Client: What are the sequences, and how does the starting design sit?

Consultant: The target is COG1872, from a hydrothermal vent metagenome: MQREKSSHSDSPTKNYLSPAPDKAGIYLKVILQPGASKEMIVGPYQGSLKVKVNSRPVEGAANKNLVALISKSMHVAKSSIVIKQGKTSRSKVLLIKGITMNEADKYIDAVIAKSNR

The binder is a nanobody: QVQLQESGGGTVQPGGSLKLSCSAAPEPGWNILDMGWFRQAPGQEREFVAGIYWDDGETYYADSVKGRFTISRDNAMNAVYLQMNSVKAEDTAVYYCAAVLWSRRGDTITIRQYWGQGTQVTVSS

Structure prediction before any mutation:
């Protein structure tokens, strides 16, 4: 049980995913970049997943657009996504039900890979 | 950094009832996302039993305990309870309280999971 660390130069930023205690769900840390002309998942940023939205992060429209984007990207129903913390903050914690850590990791990696690069 | 203390374990007859309790004392700046219960029987992997999300109190259960166990909480005491009814031999296990906590510093959020030391439940015929 002795793995202190190690990691290497692949993306160490997967710390934006944490398992919920229930195996059927995960927590996703998100940081919003408001005022964007296009809504998209950008990639890791300081331990969170950076997401561009067209609205200010404290507005209900930004939360709705974030949920829709995550639903599409991770192939889960919008009703499976709940903003648990940060409803009026640009830093948010989402609970996503019905998806495993491995599935979420794979889908996010795929979306980032196809983004602008 | 947080201590979780379970209590309420013991021996119970099949079909009987037992109530487990657990409380947390988060350090300043840390807040509960959810709390719940896991269990582990000898030679088995630890398995989820029941949980409760701290913001809205929504509960969720493993299929094996639905309808028999009820999780509840006391927000003021940072405590969670597991009422075990209609217990079966396969419910015999060490029960662990679990908590997921979060903290924010600027734009950075940290999430950590914590475990109690466990309390034995034995269903004996």
């Amino acid at each position: 049980m002795q793995r202190e660390k190690s990691s290497h130069s692949d993306s160490p930023t997967k710390n934006y995913l944490s398992p919920a205690p229930d195996k059927a769900g995960i927590y996703l840390k998100v940081i919003l970049q408001p005022g964007a002309s296009k809504e998209m998942i950008v990639g890791p940023y300081q331990g969170s997943l950076k997401v561009k939205v067209n609205s200010r992060p404290v507005e209900g429209a930004a939360n709705k657009n974030l949920v829709a984007l995550i639903s599409k990207s991770m192939h889960v129903a919008k009703s499976s996504i709940v903003i648990k913390q940060g409803k009026t903050s640009r830093s948010k914690v989402l609970l996503i039900k019905g998806i495993t850590m491995n599935e979420a990791d794979k889908y996010i990696d795929a979306v980032i890979a196809k983004s602008n690069r | 950094q947080v201590q979780l203390q379970e209590s309420g374990g013991g021996t119970v007859q099949p079909g009987g009832s037992l109530k487990l309790s657990c409380s947390a004392a988060p350090e300043p700046g840390w807040n509960i996302l959810d709390m719940g219960w896991f269990r582990q029987a000898p030679g088995q992997e630890r398995e989820f039993v029941a949980g409760i999300y701290w913001d809205d109190g929504e509960t969720y259960y493993a299929d094996s305990v639905k309808g028999r166990f009820t999780i509840s909480r006391d927000n003021a005491m940072n405590a969670v309870y597991l009422q075990m009814n209609s217990v079966k031999a396969e419910d015999t296990a060490v029960y662990y309280c679990a908590a997921v906590l979060w903290s924010r510093r600027g734009d950075t959020i940290t999430i950590r999971q914590y475990w109690g030391q466990g309390t034995q439940v034995t269903v004996s015929s």

Numbering runs sequentially along each chain, without an antibody scheme. The binder's CDR3 lies against target strand residues including K29 and V93. CDR1 meets target Y27, acidic CDR2 residues face target K84 and K97, and framework F38 and F48 rest on target P21. All structures and effects of changes here are inferred from computer predictions, not measured.

Client: Binder D34 hydrogen-bonds to target Y27 and touches P21, while Y60 rests on target D22. Do D34N and Y60T make association less stable?

Consultant: Yes, it is predicted to become far less stable. No reliable pose emerges. Losing the aspartate's charge or the tyrosine's ring could be responsible.

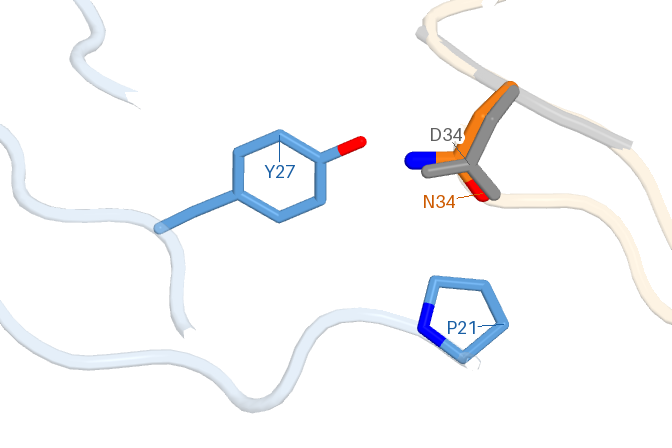
D34N on the earlier pose, near target P21 and Y27, with the old side chain gray, the new orange and target residues blue. In every panel, a dashed line is a polar contact in that particular model; the text follows the consensus of the predictions, so the two can differ.

Client: Binder D107 touches target I31 and forms a salt bridge with R90. Can D107L be regarded as beneficial?

Consultant: No, it is predicted to be highly detrimental, leaving the placement uncertain. Leucine cannot pair with arginine's charge, which probably matters here.

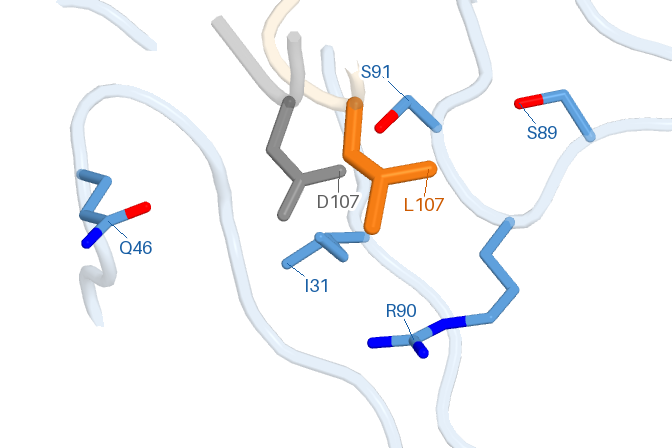
D107L near target I31 and R90.

Client: Binder R104 hydrogen-bonds to target S89 and S91. I109 packs against target K29, S91, K92 and V93, with a backbone hydrogen bond to K29. What do R104G and I109Y do to binding?

Consultant: They greatly weaken predicted binding, and no dependable pose remains. Glycine removes the arginine's hydrogen-bonding group and tyrosine may crowd the strands, but their effects cannot be separated.

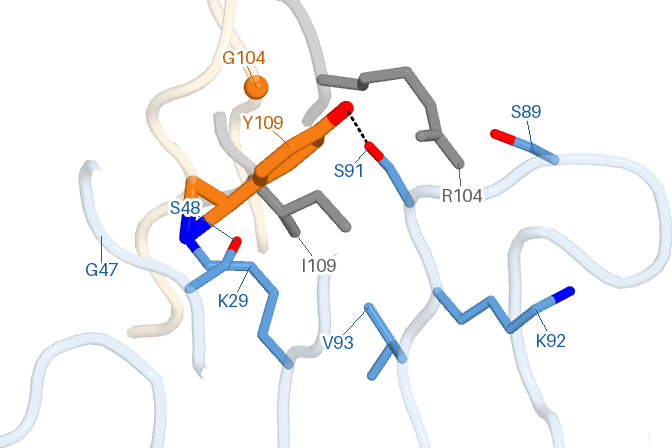
R104G and I109Y near target K29, S89, S91 and V93.

Client: Binder W102 lies against target Q85, and Q113 grazes target P21. Do W102S and Q113W destabilize the association?

Consultant: No, the modelled association becomes more stable, and this mutant becomes the reference. S102 hydrogen-bonds to Q85. W113 covers target P19, A20 and P21 and hydrogen-bonds to the P19 backbone. A broad ring plausibly suits that small nonpolar patch, though either change could contribute.

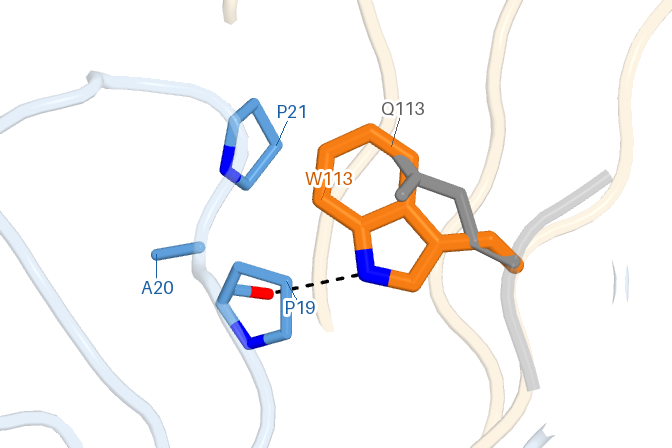
Q113W beside target P19, A20 and P21.

Client: With binder W113 on that patch and D34 bonded to target Y27, are D34S and W113E beneficial?

Consultant: No, they are predicted to be detrimental. S34 keeps the Y27 bond, but E113 makes no lasting contact. Lost tryptophan packing is a likely cause, though serine may share the blame.

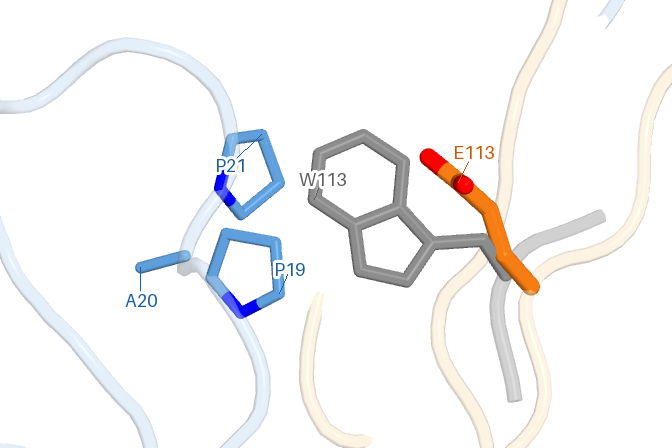
W113E near target P19, A20 and P21.

Client: Binder L33, in CDR1, leans on target Y27 and Q85. What does L33T do?

Consultant: It sharply weakens predicted binding, with no convincing pose. Threonine is shorter and more polar, so it probably cannot replace leucine against the tyrosine ring.

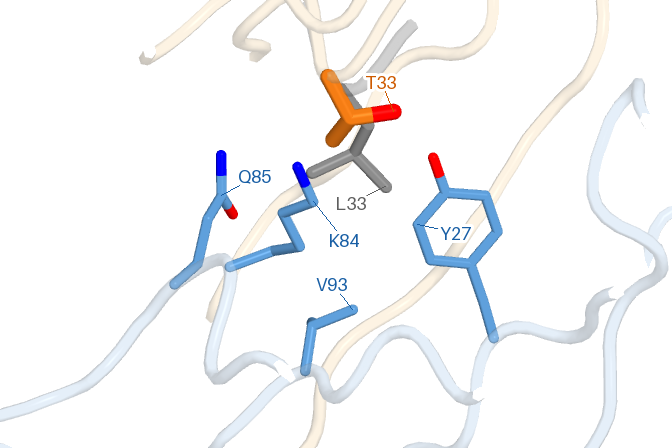
L33T on the earlier pose, near target Y27 and Q85.

Client: Binder I111, in CDR3, nestles among target S18, Y27, K29 and V93. Does I111Q make the complex less stable?

Consultant: Yes, far less stable in the prediction, which settles on no clear arrangement. A polar amide probably fits poorly against valine and the hydrocarbon stem of lysine.

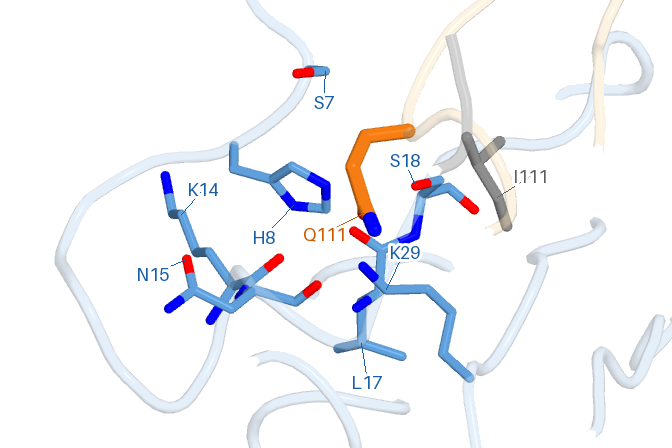
I111Q on the earlier pose, near target S18 and K29.

Client: Binder T108 has no persistent target contact. Does T108I help engagement?

Consultant: Yes, it is predicted to be beneficial, and this mutant is the new reference. I108 only brushes target Q46, so the contacts don't explain the gain.

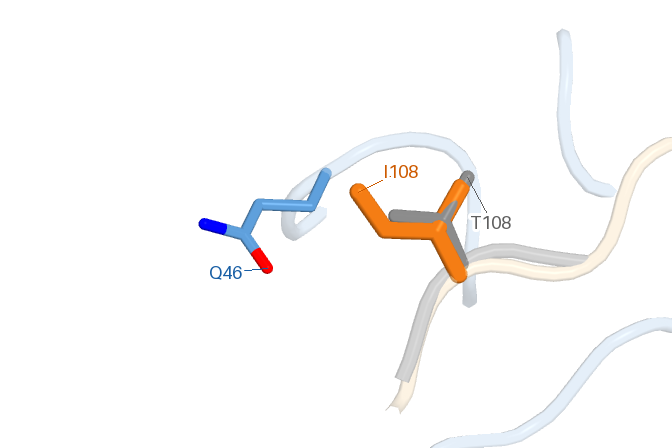
T108I beside target Q46.

Client: Binder L33 still meets target Y27 and Q85, and G106 skims target S91. How do L33A and G106Y affect binding?

Consultant: Predicted binding is much weaker, without a trustworthy pose. As with L33T, shortening the leucine may cost packing, though replacing a flexible glycine could also distort CDR3.

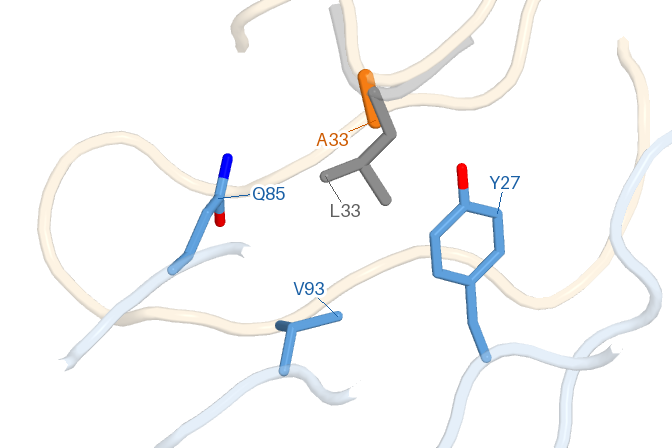
L33A on the earlier pose, near target Y27 and Q85.

Client: Binder D34 bonds to target Y27, and D107 pairs with target R90. Do D34R and D107P reduce stability?

Consultant: Yes, predicted stability falls steeply, and the binder's position is unresolved. Arginine brings bulk and the opposite charge, while proline removes the R90 pairing and constrains the loop. Either might suffice.

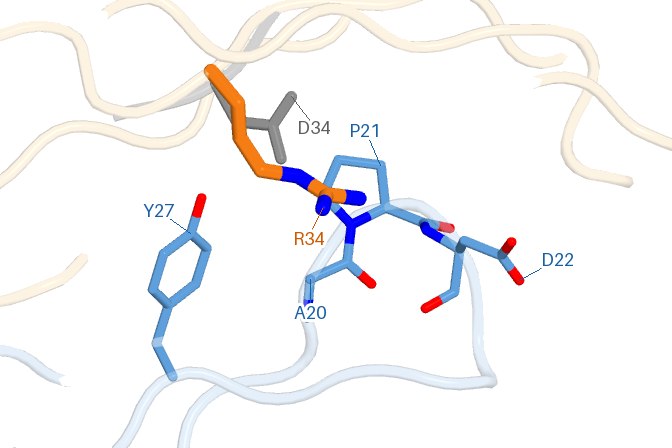
D34R on the earlier pose, near target P21 and Y27.

Client: Starting again from binder D34 on target Y27 and I109 on target K29 and V93, are D34P and I109M beneficial?

Consultant: No, they are computed to be strongly detrimental. P34 touches Y27 but cannot hydrogen-bond to it. M109 keeps the K29 backbone bond, trading contact with target K92 for Q85, and binder R104 loses its bonds to target S89 and S91. The lost polar contacts may account for the drop.

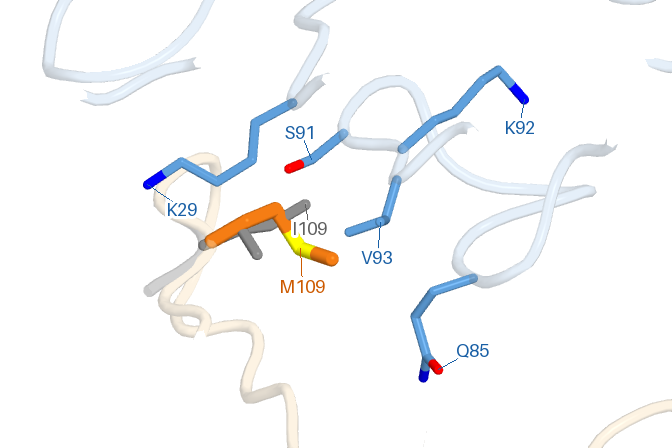
I109M among target K29, Q85, S91 and V93.

Client: Binder I108 brushes target Q46, and I109 sits on the strands at target K29 and V93. What do I108N and I109D do?

Consultant: Nothing notable; predicted binding holds steady, and the reference stays. The pose shifts, however. N108 makes a backbone hydrogen bond to target N15, and D109 grazes target R3 and N15. Binder E58 loses its salt bridge to target K97, while binder I32 gains a backbone bond to target Q85. New contacts may offset the losses, so this doesn't show that aspartate fits isoleucine's old site.

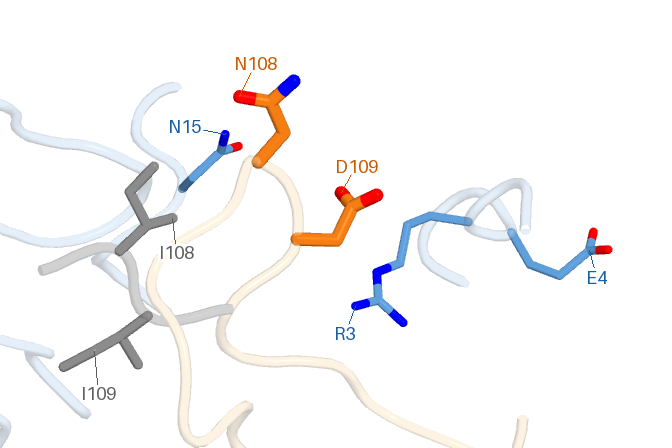
I108N and I109D near target R3, E4 and N15, with the old binder laid onto the new pose.

Client: Binder Y53, in CDR2, rests on target L95, and S102 bonds to target Q85. Do Y53A and S102E loosen the association?

Consultant: Yes, severely according to the prediction, which yields no credible pose. Alanine would leave L95 uncovered, and glutamate may be awkward beside Q85. Neither is isolated here.

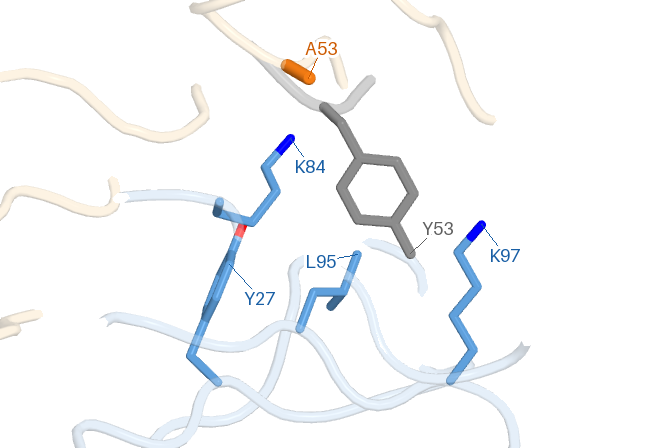
Y53A near target K84 and L95.

Client: Binder Y60 touches target P21 and D22, and S102 has that Q85 bond. Can Y60R and S102W be called beneficial?

Consultant: Yes, they are predicted to be beneficial, and both pass into the reference. R60 forms a salt bridge with D22, and the restored W102 packs against Q85. Charge pairing is a plausible reason, though the tryptophan may help too. Its return also hints that Q113W drove the earlier gain.

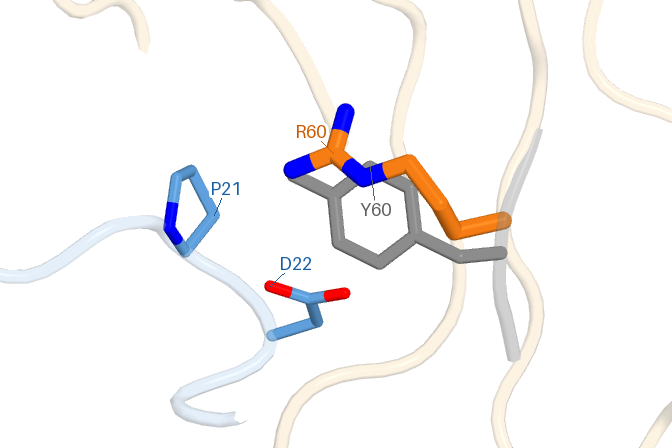
Y60R beside target P21 and D22.

Client: Binder V100 contacts target P21, and W102 covers target Q85. What do V100A and W102F do to binding?

Consultant: They weaken it in the prediction. F102 still meets Q85, but A100 no longer holds contact with the target. Reduced packing around P21 is a likely cost, and the smaller ring may add to it.

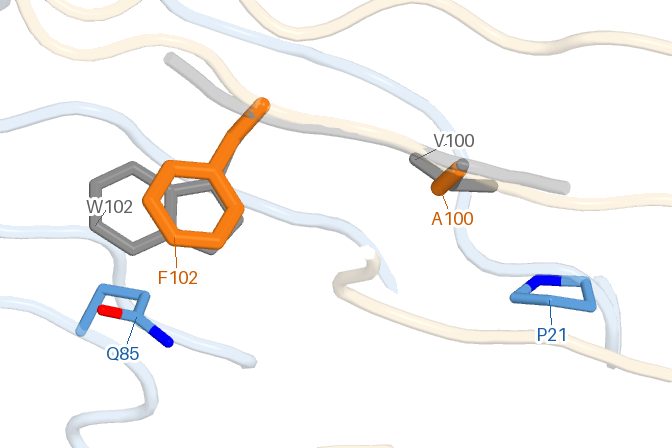
V100A and W102F near target P21 and Q85.

Client: Binder D55 forms a salt bridge with target K84. Does D55N make association less stable?

Consultant: Yes, it is predicted to be less stable. N55 still touches K84 and hydrogen-bonds to it. With shape nearly unchanged, the missing negative charge is the probable cause.

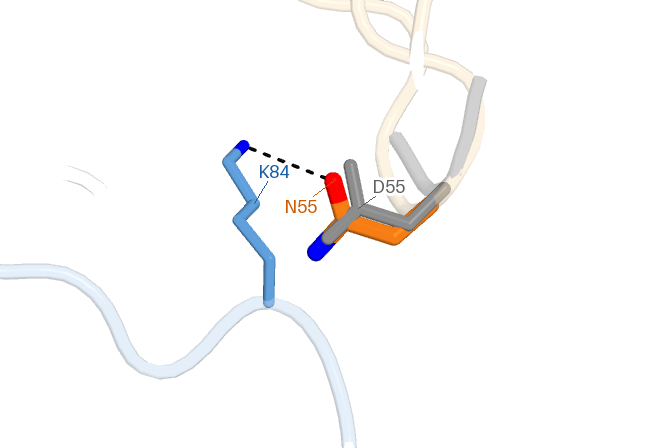
D55N beside target K84.

Client: Binder V100 rests on target P21, and I108 just reaches target Q46. Are V100A and I108F beneficial?

Consultant: No, they are predicted to be very detrimental. F108 packs against Q46, but A100 again loses P21, and binder W113 loses its bond to the target P19 backbone. The drop exceeds that of the other V100A mutant, suggesting that phenylalanine's bulk adds a cost.

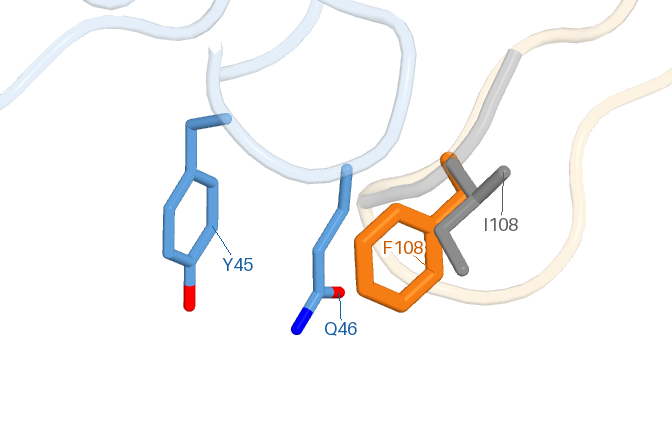
I108F near target Y45 and Q46.

Client: Which design comes out best overall?

Consultant: The one carrying Y60R, T108I and Q113W, with W102 as it began. Its interface is confidently modelled, and its predicted binding is far better than the starting design's.

Its sequence is: QVQLQESGGGTVQPGGSLKLSCSAAPEPGWNILDMGWFRQAPGQEREFVAGIYWDDGETRYADSVKGRFTISRDNAMNAVYLQMNSVKAEDTAVYYCAAVLWSRRGDIITIRWYWGQGTQVTVSS

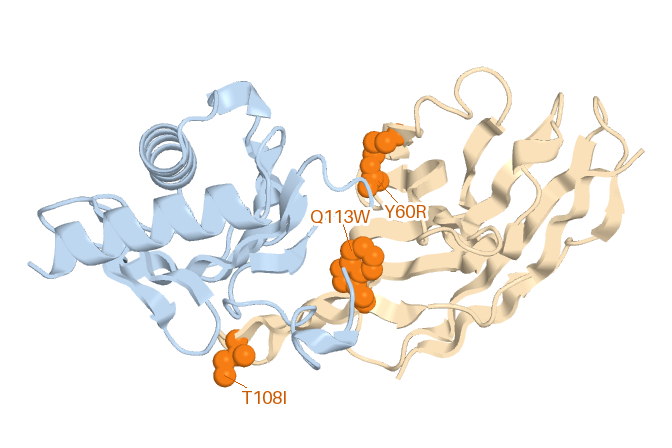
The final complex, with the target pale blue, the binder pale orange and side chains that differ from the start as orange spheres.

Client: What does this target want from a binder?

Consultant: The predictions favor nonpolar packing flanked by matched charges. Binder L33 covers target Y27, and I111 and I109 lie on target K29 and V93. Target P19 to P21 appears to suit tryptophan at binder position 113 and valine at 100, alongside framework F38 and F48. Isoleucine is favored at 108, for unclear reasons.

Around that core, the predictions favor binder D55 facing target K84, and D107 near target I31 and R90, although its salt bridge is absent from the final model. Binder R60 against target D22, D34 and Y53 against target Y27 and L95, and W102 against target Q85 also look suitable, but were only changed in pairs.

They disfavor shortening binder L33, making I111 polar or removing the charge at 55 or 107, and probably also shrinking V100 or putting a bulky ring at 108.